Variants of a minibinder against an HTH marR-type domain-containing protein

The target is an HTH marR-type domain-containing protein.

Target sequence: MNTTPRSQQPATTSAATAQRLQDAMKRLRARLRAESGQNATGLTATQLGVLASVVREGPVTAARLAALEHVTAQAIAQILAVLKAAGLVHSEPDPQDGRKKLISADPSATVLIDRLLTGRASFLARAIDQEVAPDEGEDVEKAIELLERLAEADLRAGGI

Starting binder sequence: SDDDNAADVAASRRKYEKTQRIYDRAMQITLQAIEDARRNGGDGESRALVLALLILLVIAYDAFMNAKDDLQVAEAQ

Modelled complex:
Amino acid sequence: MNTTPRSQQPATTSAATAQRLQDAMKRLRARLRAESGQNATGLTATQLGVLASVVREGPVTAARLAALEHVTAQAIAQILAVLKAAGLVHSEPDPQDGRKKLISADPSATVLIDRLLTGRASFLARAIDQEVAPDEGEDVEKAIELLERLAEADLRAGGI
Amino acid sequence: SDDDNAADVAASRRKYEKTQRIYDRAMQITLQAIEDARRNGGDGESRALVLALLILLVIAYDAFMNAKDDLQVAEAQ
Repeated sequence: MNTTPRSQQPATTSAATAQRLQDAMKRLRARLRAESGQNATGLTATQLGVLASVVREGPVTAARLAALEHVTAQAIAQILAVLKAAGLVHSEPDPQDGRKKLISADPSATVLIDRLLTGRASFLARAIDQEVAPDEGEDVEKAIELLERLAEADLRAGGI
Repeated sequence: SDDDNAADVAASRRKYEKTQRIYDRAMQITLQAIEDARRNGGDGESRALVLALLILLVIAYDAFMNAKDDLQVAEAQ
């Protein structure tokens, strides 16, 4: 006895597929954060992004960091306060412009960023080796080529 | 100050809403590509496109979730 008709849409409908994709992405994001150790830092992805920029670009001004990370001047000030309280960065007056402060990473920040990047990269490499079948290689190569074209696209060409 | 906090919340909300729209659009595009690949019998170019779009969708989802976290931080101030 069919007491309630199943949905008129197939099991692979757009709504069902969208839900499966969202669930998979949620699990993957959670797994990447766990494998990198990001969760243990107590910092948001944006705060860690700013920290990584200080490690790479420091000594550097807050204005430069805000531009690099696409955050407001107010947000960068609050992020830097968090990082300073955590002992990850420090500031000093810019010798060429005393109105500005230069932000530098403490050594613990360099160690932390390196560990996070290494952990994420190691997990991804192992997962890809284990889960991507040999007969999927051409599809992966074509997908990589597409992503490379997107990364190098010159959108000026759209205008004459 | 209260004015600075309100501006930060407003900026964070705009970013959250923008990343949400990008994620929603990326999902639409990916779902269409999956359906197109089914109709095409899953040829190599269709499969590669779906894989690339899935990667882009993951990036959009991550940006959307990060913007949500940032908004929550701003609102807590």

All structures and binding outcomes described here are computed predictions, not measurements.

In trial 1, the binder carrying Met27Leu is predicted to bind worse than the starting design, which serves as the reference until a variant improves on it. Met27, in the binder's first helix, lies against target Ala18 and Leu21. Leucine keeps Leu21 but exchanges Ala18 for Gln22, and binder Tyr23 loses its hydrogen bond to that glutamine. Packing also shifts along the binder's second helix. The flexible, unbranched methionine probably fits this surface better, and it is retained.

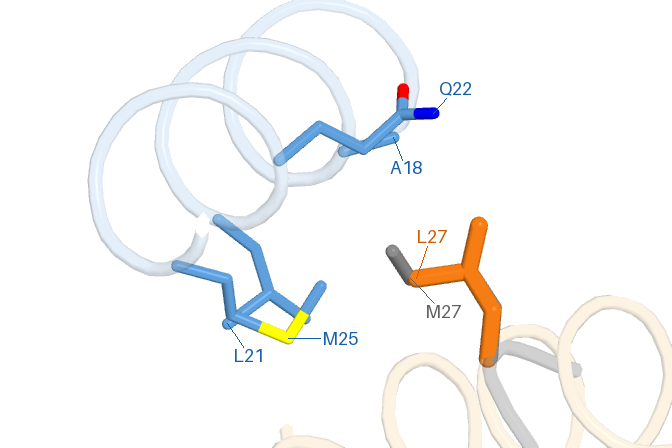
Met27Leu, with the old side chain in gray, the new one in orange, and target Ala18, Leu21, Gln22 and Met25 in blue. Throughout, dashed lines are the polar contacts of just the one model drawn; the description keeps to bonds found in a majority of the models.

Bearing the Tyr23Leu substitution in trial 2, the binder is expected to bind the target less strongly. Tyr23, also in the first helix, hydrogen-bonds to target Gln22 and rests against target Met25. Leucine makes no persistent contact, presumably because it lacks both the hydroxyl group and the reach of the ring. Farther away, the salt bridge from binder Asp69 to target Arg29 is also lost. Tyr23 stays.

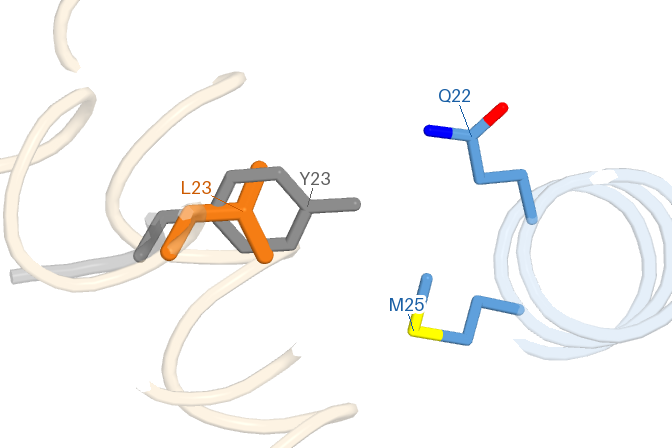
Tyr23Leu beside target Gln22 and Met25.

In trial 3, Gln72Arg appears inconsequential for predicted binding. The position lies late in the binder's second helix, where neither glutamine nor arginine steadily touches the target. The added positive charge seems to have no partner within reach, and the mutation is not kept.

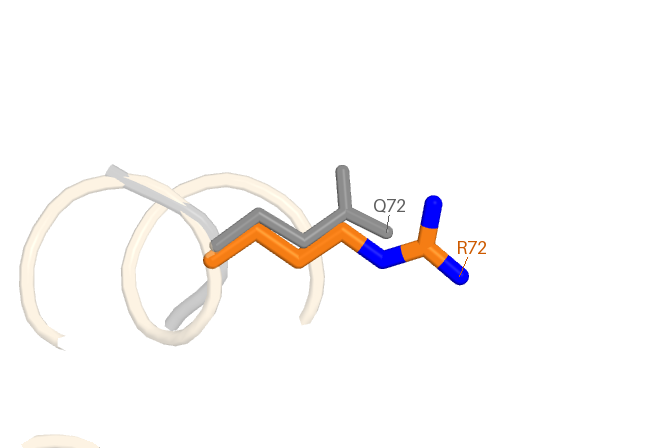
Gln72Arg, with no target residue near enough to be drawn.

The computed verdict on Asp62Arg, in trial 4, is greatly reduced binding. In the reference, Asp62 of the second helix forms a salt bridge with target Arg29. The variant cannot be placed reliably on the target, so its contacts are unknown. A likely explanation is that reversing the charge replaces an attraction with repulsion between two arginines. The starting design remains the reference.

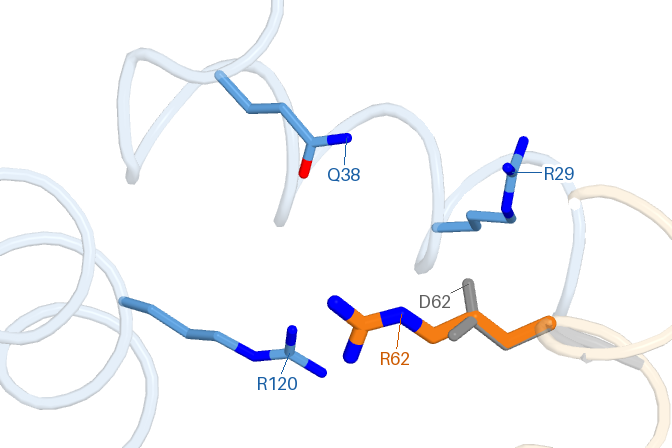
Asp62Arg, with the variant superimposed on the reference pose, near target Arg29, Gln38 and Arg120.

Carrying Asp69Glu in trial 5, the binder is predicted to bind better than the reference. Asp69, in the second helix, forms a salt bridge with target Arg29, whereas glutamate lies against target Thr44. The extra methylene may let the side chain reach this loop residue while keeping a negative charge near the target's arginines, although the exchange of contacts does not by itself explain the gain. This variant becomes the reference.

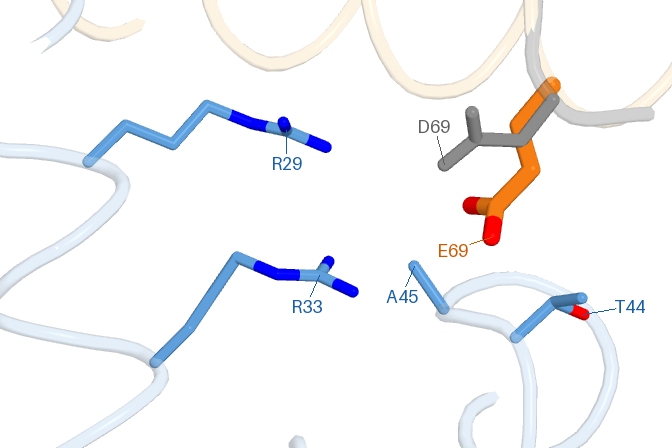
Asp69Glu among target Arg29, Arg33, Thr44 and Ala45.

With the Asp8Val substitution in trial 6, the binder is modelled as binding the target more strongly. Asp8, near the start of the first helix, only grazes target Thr72, Gln74 and Ala75. Valine settles against target Gln74, Ala75 and Gln78, and binder Asn5 gains a hydrogen bond to Gln78. A small nonpolar side chain is probably easier to bury here than a carboxylate with no charged partner. Val8 joins Glu69 in the reference.

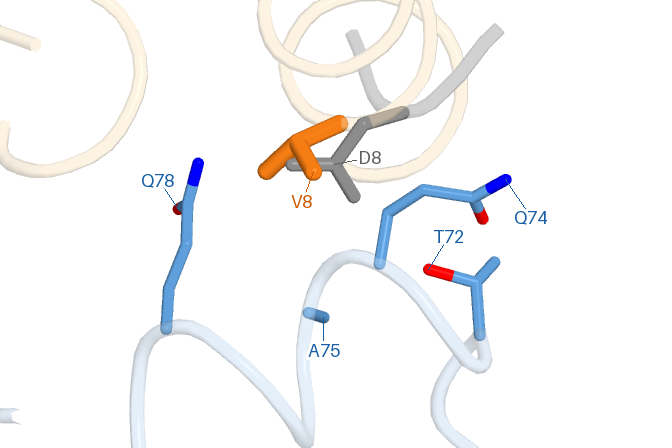
Asp8Val facing target Thr72, Gln74, Ala75 and Gln78.

In trial 7, Glu69Gln appears strongly detrimental to predicted binding. In the model of the current reference, binder Glu69 touches target Thr44 and also forms a salt bridge with target Arg33. Glutamine holds neither contact. Binder Tyr23 also loses its hydrogen bond to target Gln22, and binder Asp70 its packing against target Thr46. Because glutamine is nearly the same size as glutamate, the result points to the negative charge as important. Glu69 is retained.

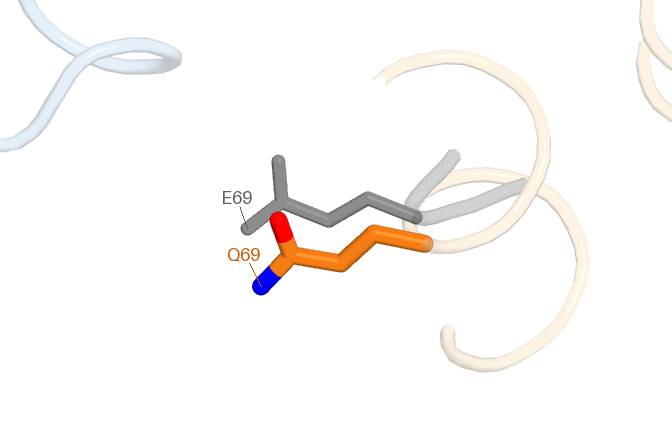
Glu69Gln, with the previous binder superimposed on the new pose and no target residue close enough to be drawn.

For Met65Gln, in trial 8, the predicted verdict is essentially unchanged binding. Met65, in the second helix, lies along target Arg29, and glutamine does the same. This contact seems to accept a neutral side chain of similar length, whether polar or nonpolar. The reference keeps methionine.

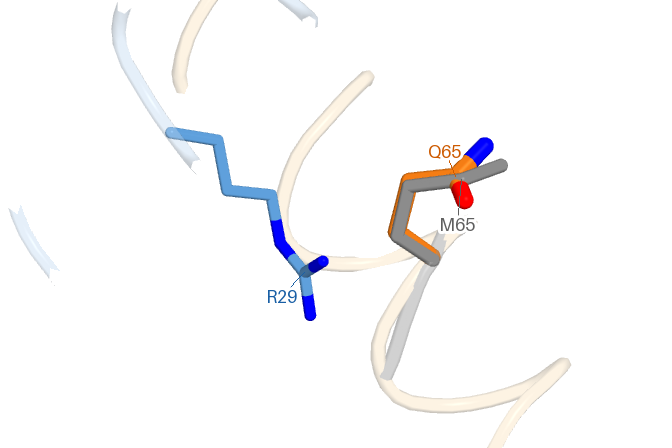
Met65Gln next to target Arg29.

Carrying Val58Ile in trial 9, the binder is expected to bind much like the reference. Val58, in the middle of the second helix, touches target Met25, and isoleucine reaches only that same residue. One more carbon is apparently too little to engage any further surface, and the mutation is not adopted.

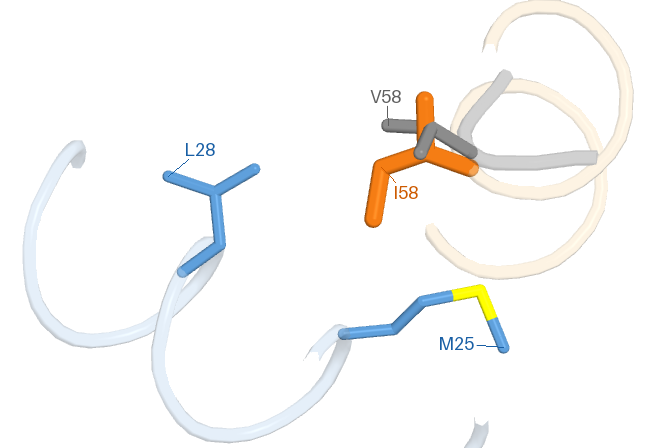
Val58Ile near target Met25 and Leu28.

Bearing the Val58Tyr substitution in trial 10, the binder is predicted to bind the target more strongly. Where valine meets only target Met25, tyrosine also extends to Leu28, Arg29 and Leu32, along successive turns of the target helix. The ring probably covers a largely nonpolar strip that valine and isoleucine are too short to span. Tyr58 is carried forward with Val8 and Glu69.

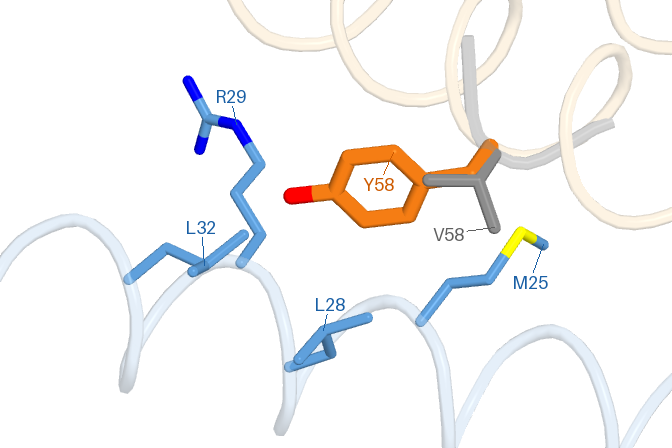
Val58Tyr against target Met25, Leu28, Arg29 and Leu32.

In trial 11, Leu51Tyr appears to matter little for computed binding. Leu51, early in the second helix, contacts target Asp139 and Ala143, and tyrosine keeps only Asp139. Unlike the ring at binder position 58, this one finds no new partners, which suggests that bulk alone is no advantage. Leu51 remains.

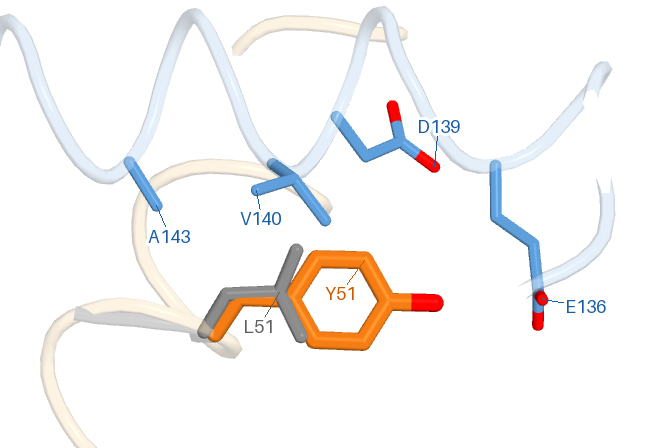
Leu51Tyr with target Glu136, Asp139, Val140 and Ala143.

The modelled verdict on Leu31Val, in trial 12, is about the same binding. Leu31, in the first helix, rests on target Thr17 and Ala18. Valine touches target Ser14 and Ala18, while binder Ile34 takes over the contact with Thr17. This redistribution may compensate for the smaller side chain. The reference is unchanged.

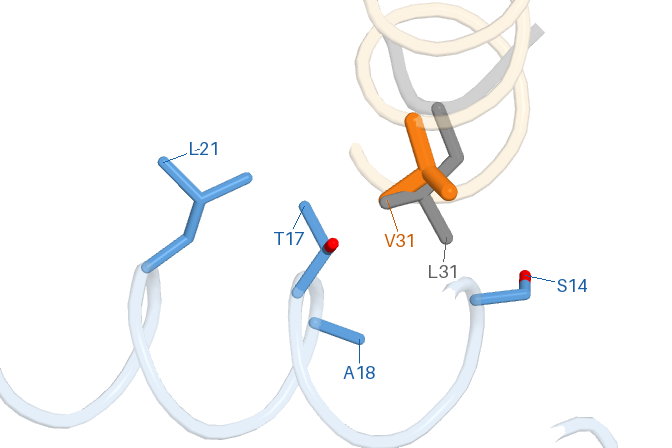
Leu31Val alongside target Ser14, Thr17, Ala18 and Leu21.

Carrying Asp62Glu in trial 13, the binder is predicted to bind about as well as the reference. Aspartate pairs with target Arg29, whereas the longer glutamate forms its salt bridge with target Arg120. The hydrogen bond from binder Tyr23 to target Gln22 disappears with no evident net cost. Together with Asp62Arg, this suggests that a negative charge matters more here than which arginine it meets. Asp62 is kept.

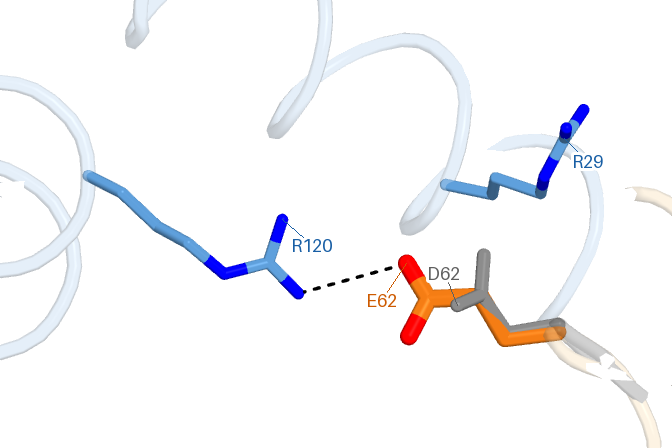
Asp62Glu with target Arg29 and Arg120.

With the Met65Lys substitution in trial 14, the binder is expected to bind the target less strongly. Lysine lies along target Arg29 as methionine and glutamine do, but it alone brings a positive charge beside the arginine, so repulsion is a plausible cause. Binder Tyr23 again loses its hydrogen bond to target Gln22, although that loss is tolerated in the preceding trial. Met65 stays.

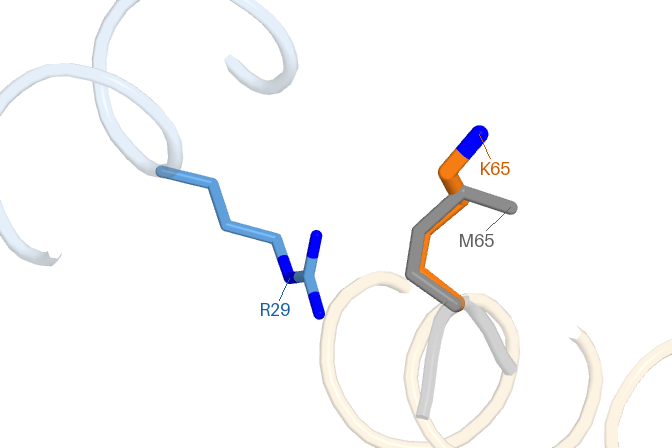
Met65Lys next to target Arg29.

In trial 15, Ala48Gly appears neutral for predicted binding. Ala48, near the start of the second helix, touches target Lys142, while glycine only brushes target Asp139, Lys142 and Ala143. Binder Ala52 loses contact with target Leu147, but binder Glu45 gains a salt bridge to Lys142, and these changes may offset one another. The mutation is not carried forward.

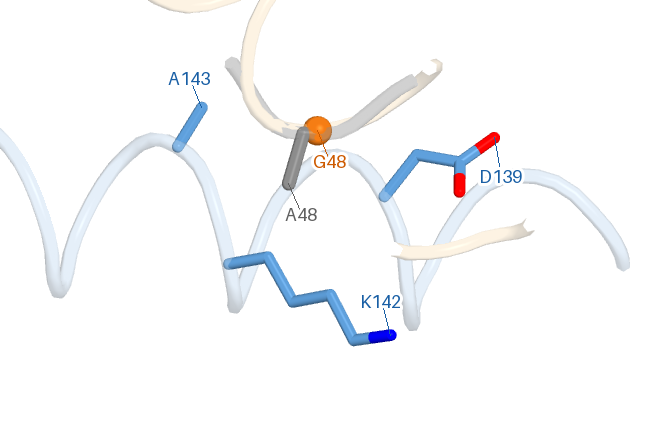
Ala48Gly opposite target Asp139, Lys142 and Ala143.

The computed verdict on Glu69Ser, in trial 16, is reduced binding. Binder Glu69 rests against target Thr44, which serine scarcely reaches. Serine gives up both length and negative charge, and the glutamine result suggests that the charge contributes, even though the salt bridge to target Arg33 is not seen in this reference. Glu69 is retained.

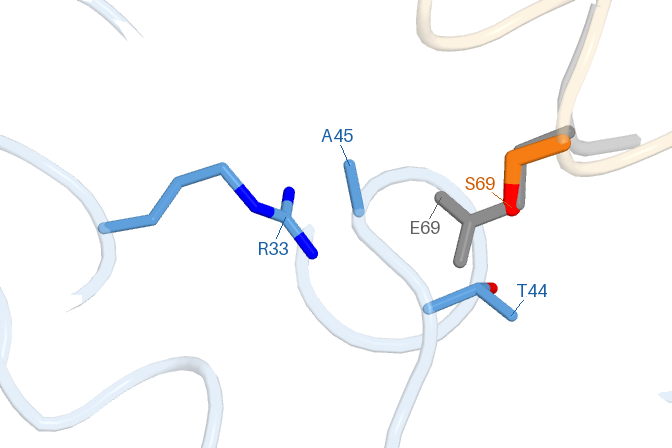
Glu69Ser near target Arg33, Thr44 and Ala45.

The best design overall is the variant from trial 10, Asp8Val/Val58Tyr/Asp69Glu. It is predicted to bind far better than the starting design, and its interface is modelled with confidence.

Final binder sequence: SDDDNAAVVAASRRKYEKTQRIYDRAMQITLQAIEDARRNGGDGESRALVLALLILLYIAYDAFMNAKEDLQVAEAQ

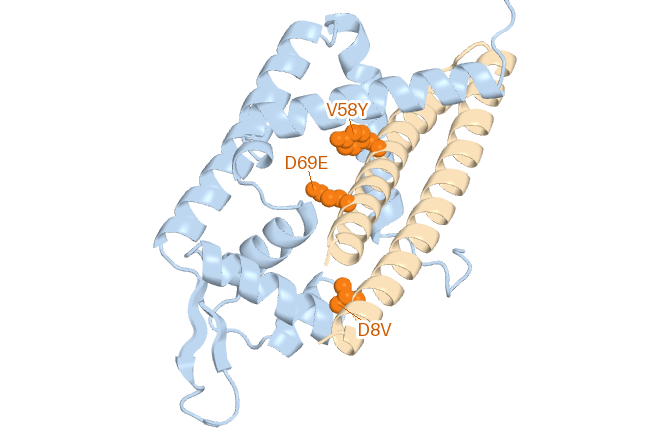
The final complex, with the target in pale blue, the binder in pale orange, and the side chains changed by Asp8Val/Val58Tyr/Asp69Glu as orange spheres.

The predictions favor a binder that covers the target helix from Thr17 to Leu32 with nonpolar and aromatic side chains. On the binder, tyrosine is preferred to the smaller residues tried at positions 23 and 58, and methionine to leucine at 27. Binder Tyr61 also lies on this helix but is not varied. At a separate patch around target Gln74 and Ala75, binder position 8 does better with a small nonpolar valine than with aspartate.

Near target Arg29, Arg33 and Thr44, the predictions favor acidic binder residues: aspartate or glutamate at 62 and glutamate at 69, with neutral methionine or glutamine between them at 65. Binder Asn66 and Asp70 add hydrogen bonds to target Arg29 and Thr46, respectively, though their importance is untested. The early part of the binder's second helix meets the target from Asp139 to Leu147, and the mutations tried there, at 48 and 51, make little difference, as do those at 31 and 72. The changes predicted to weaken binding, and so best avoided, are a positive charge at 62 or 65, loss of the carboxylate at 69, and leucine at 23 or 27.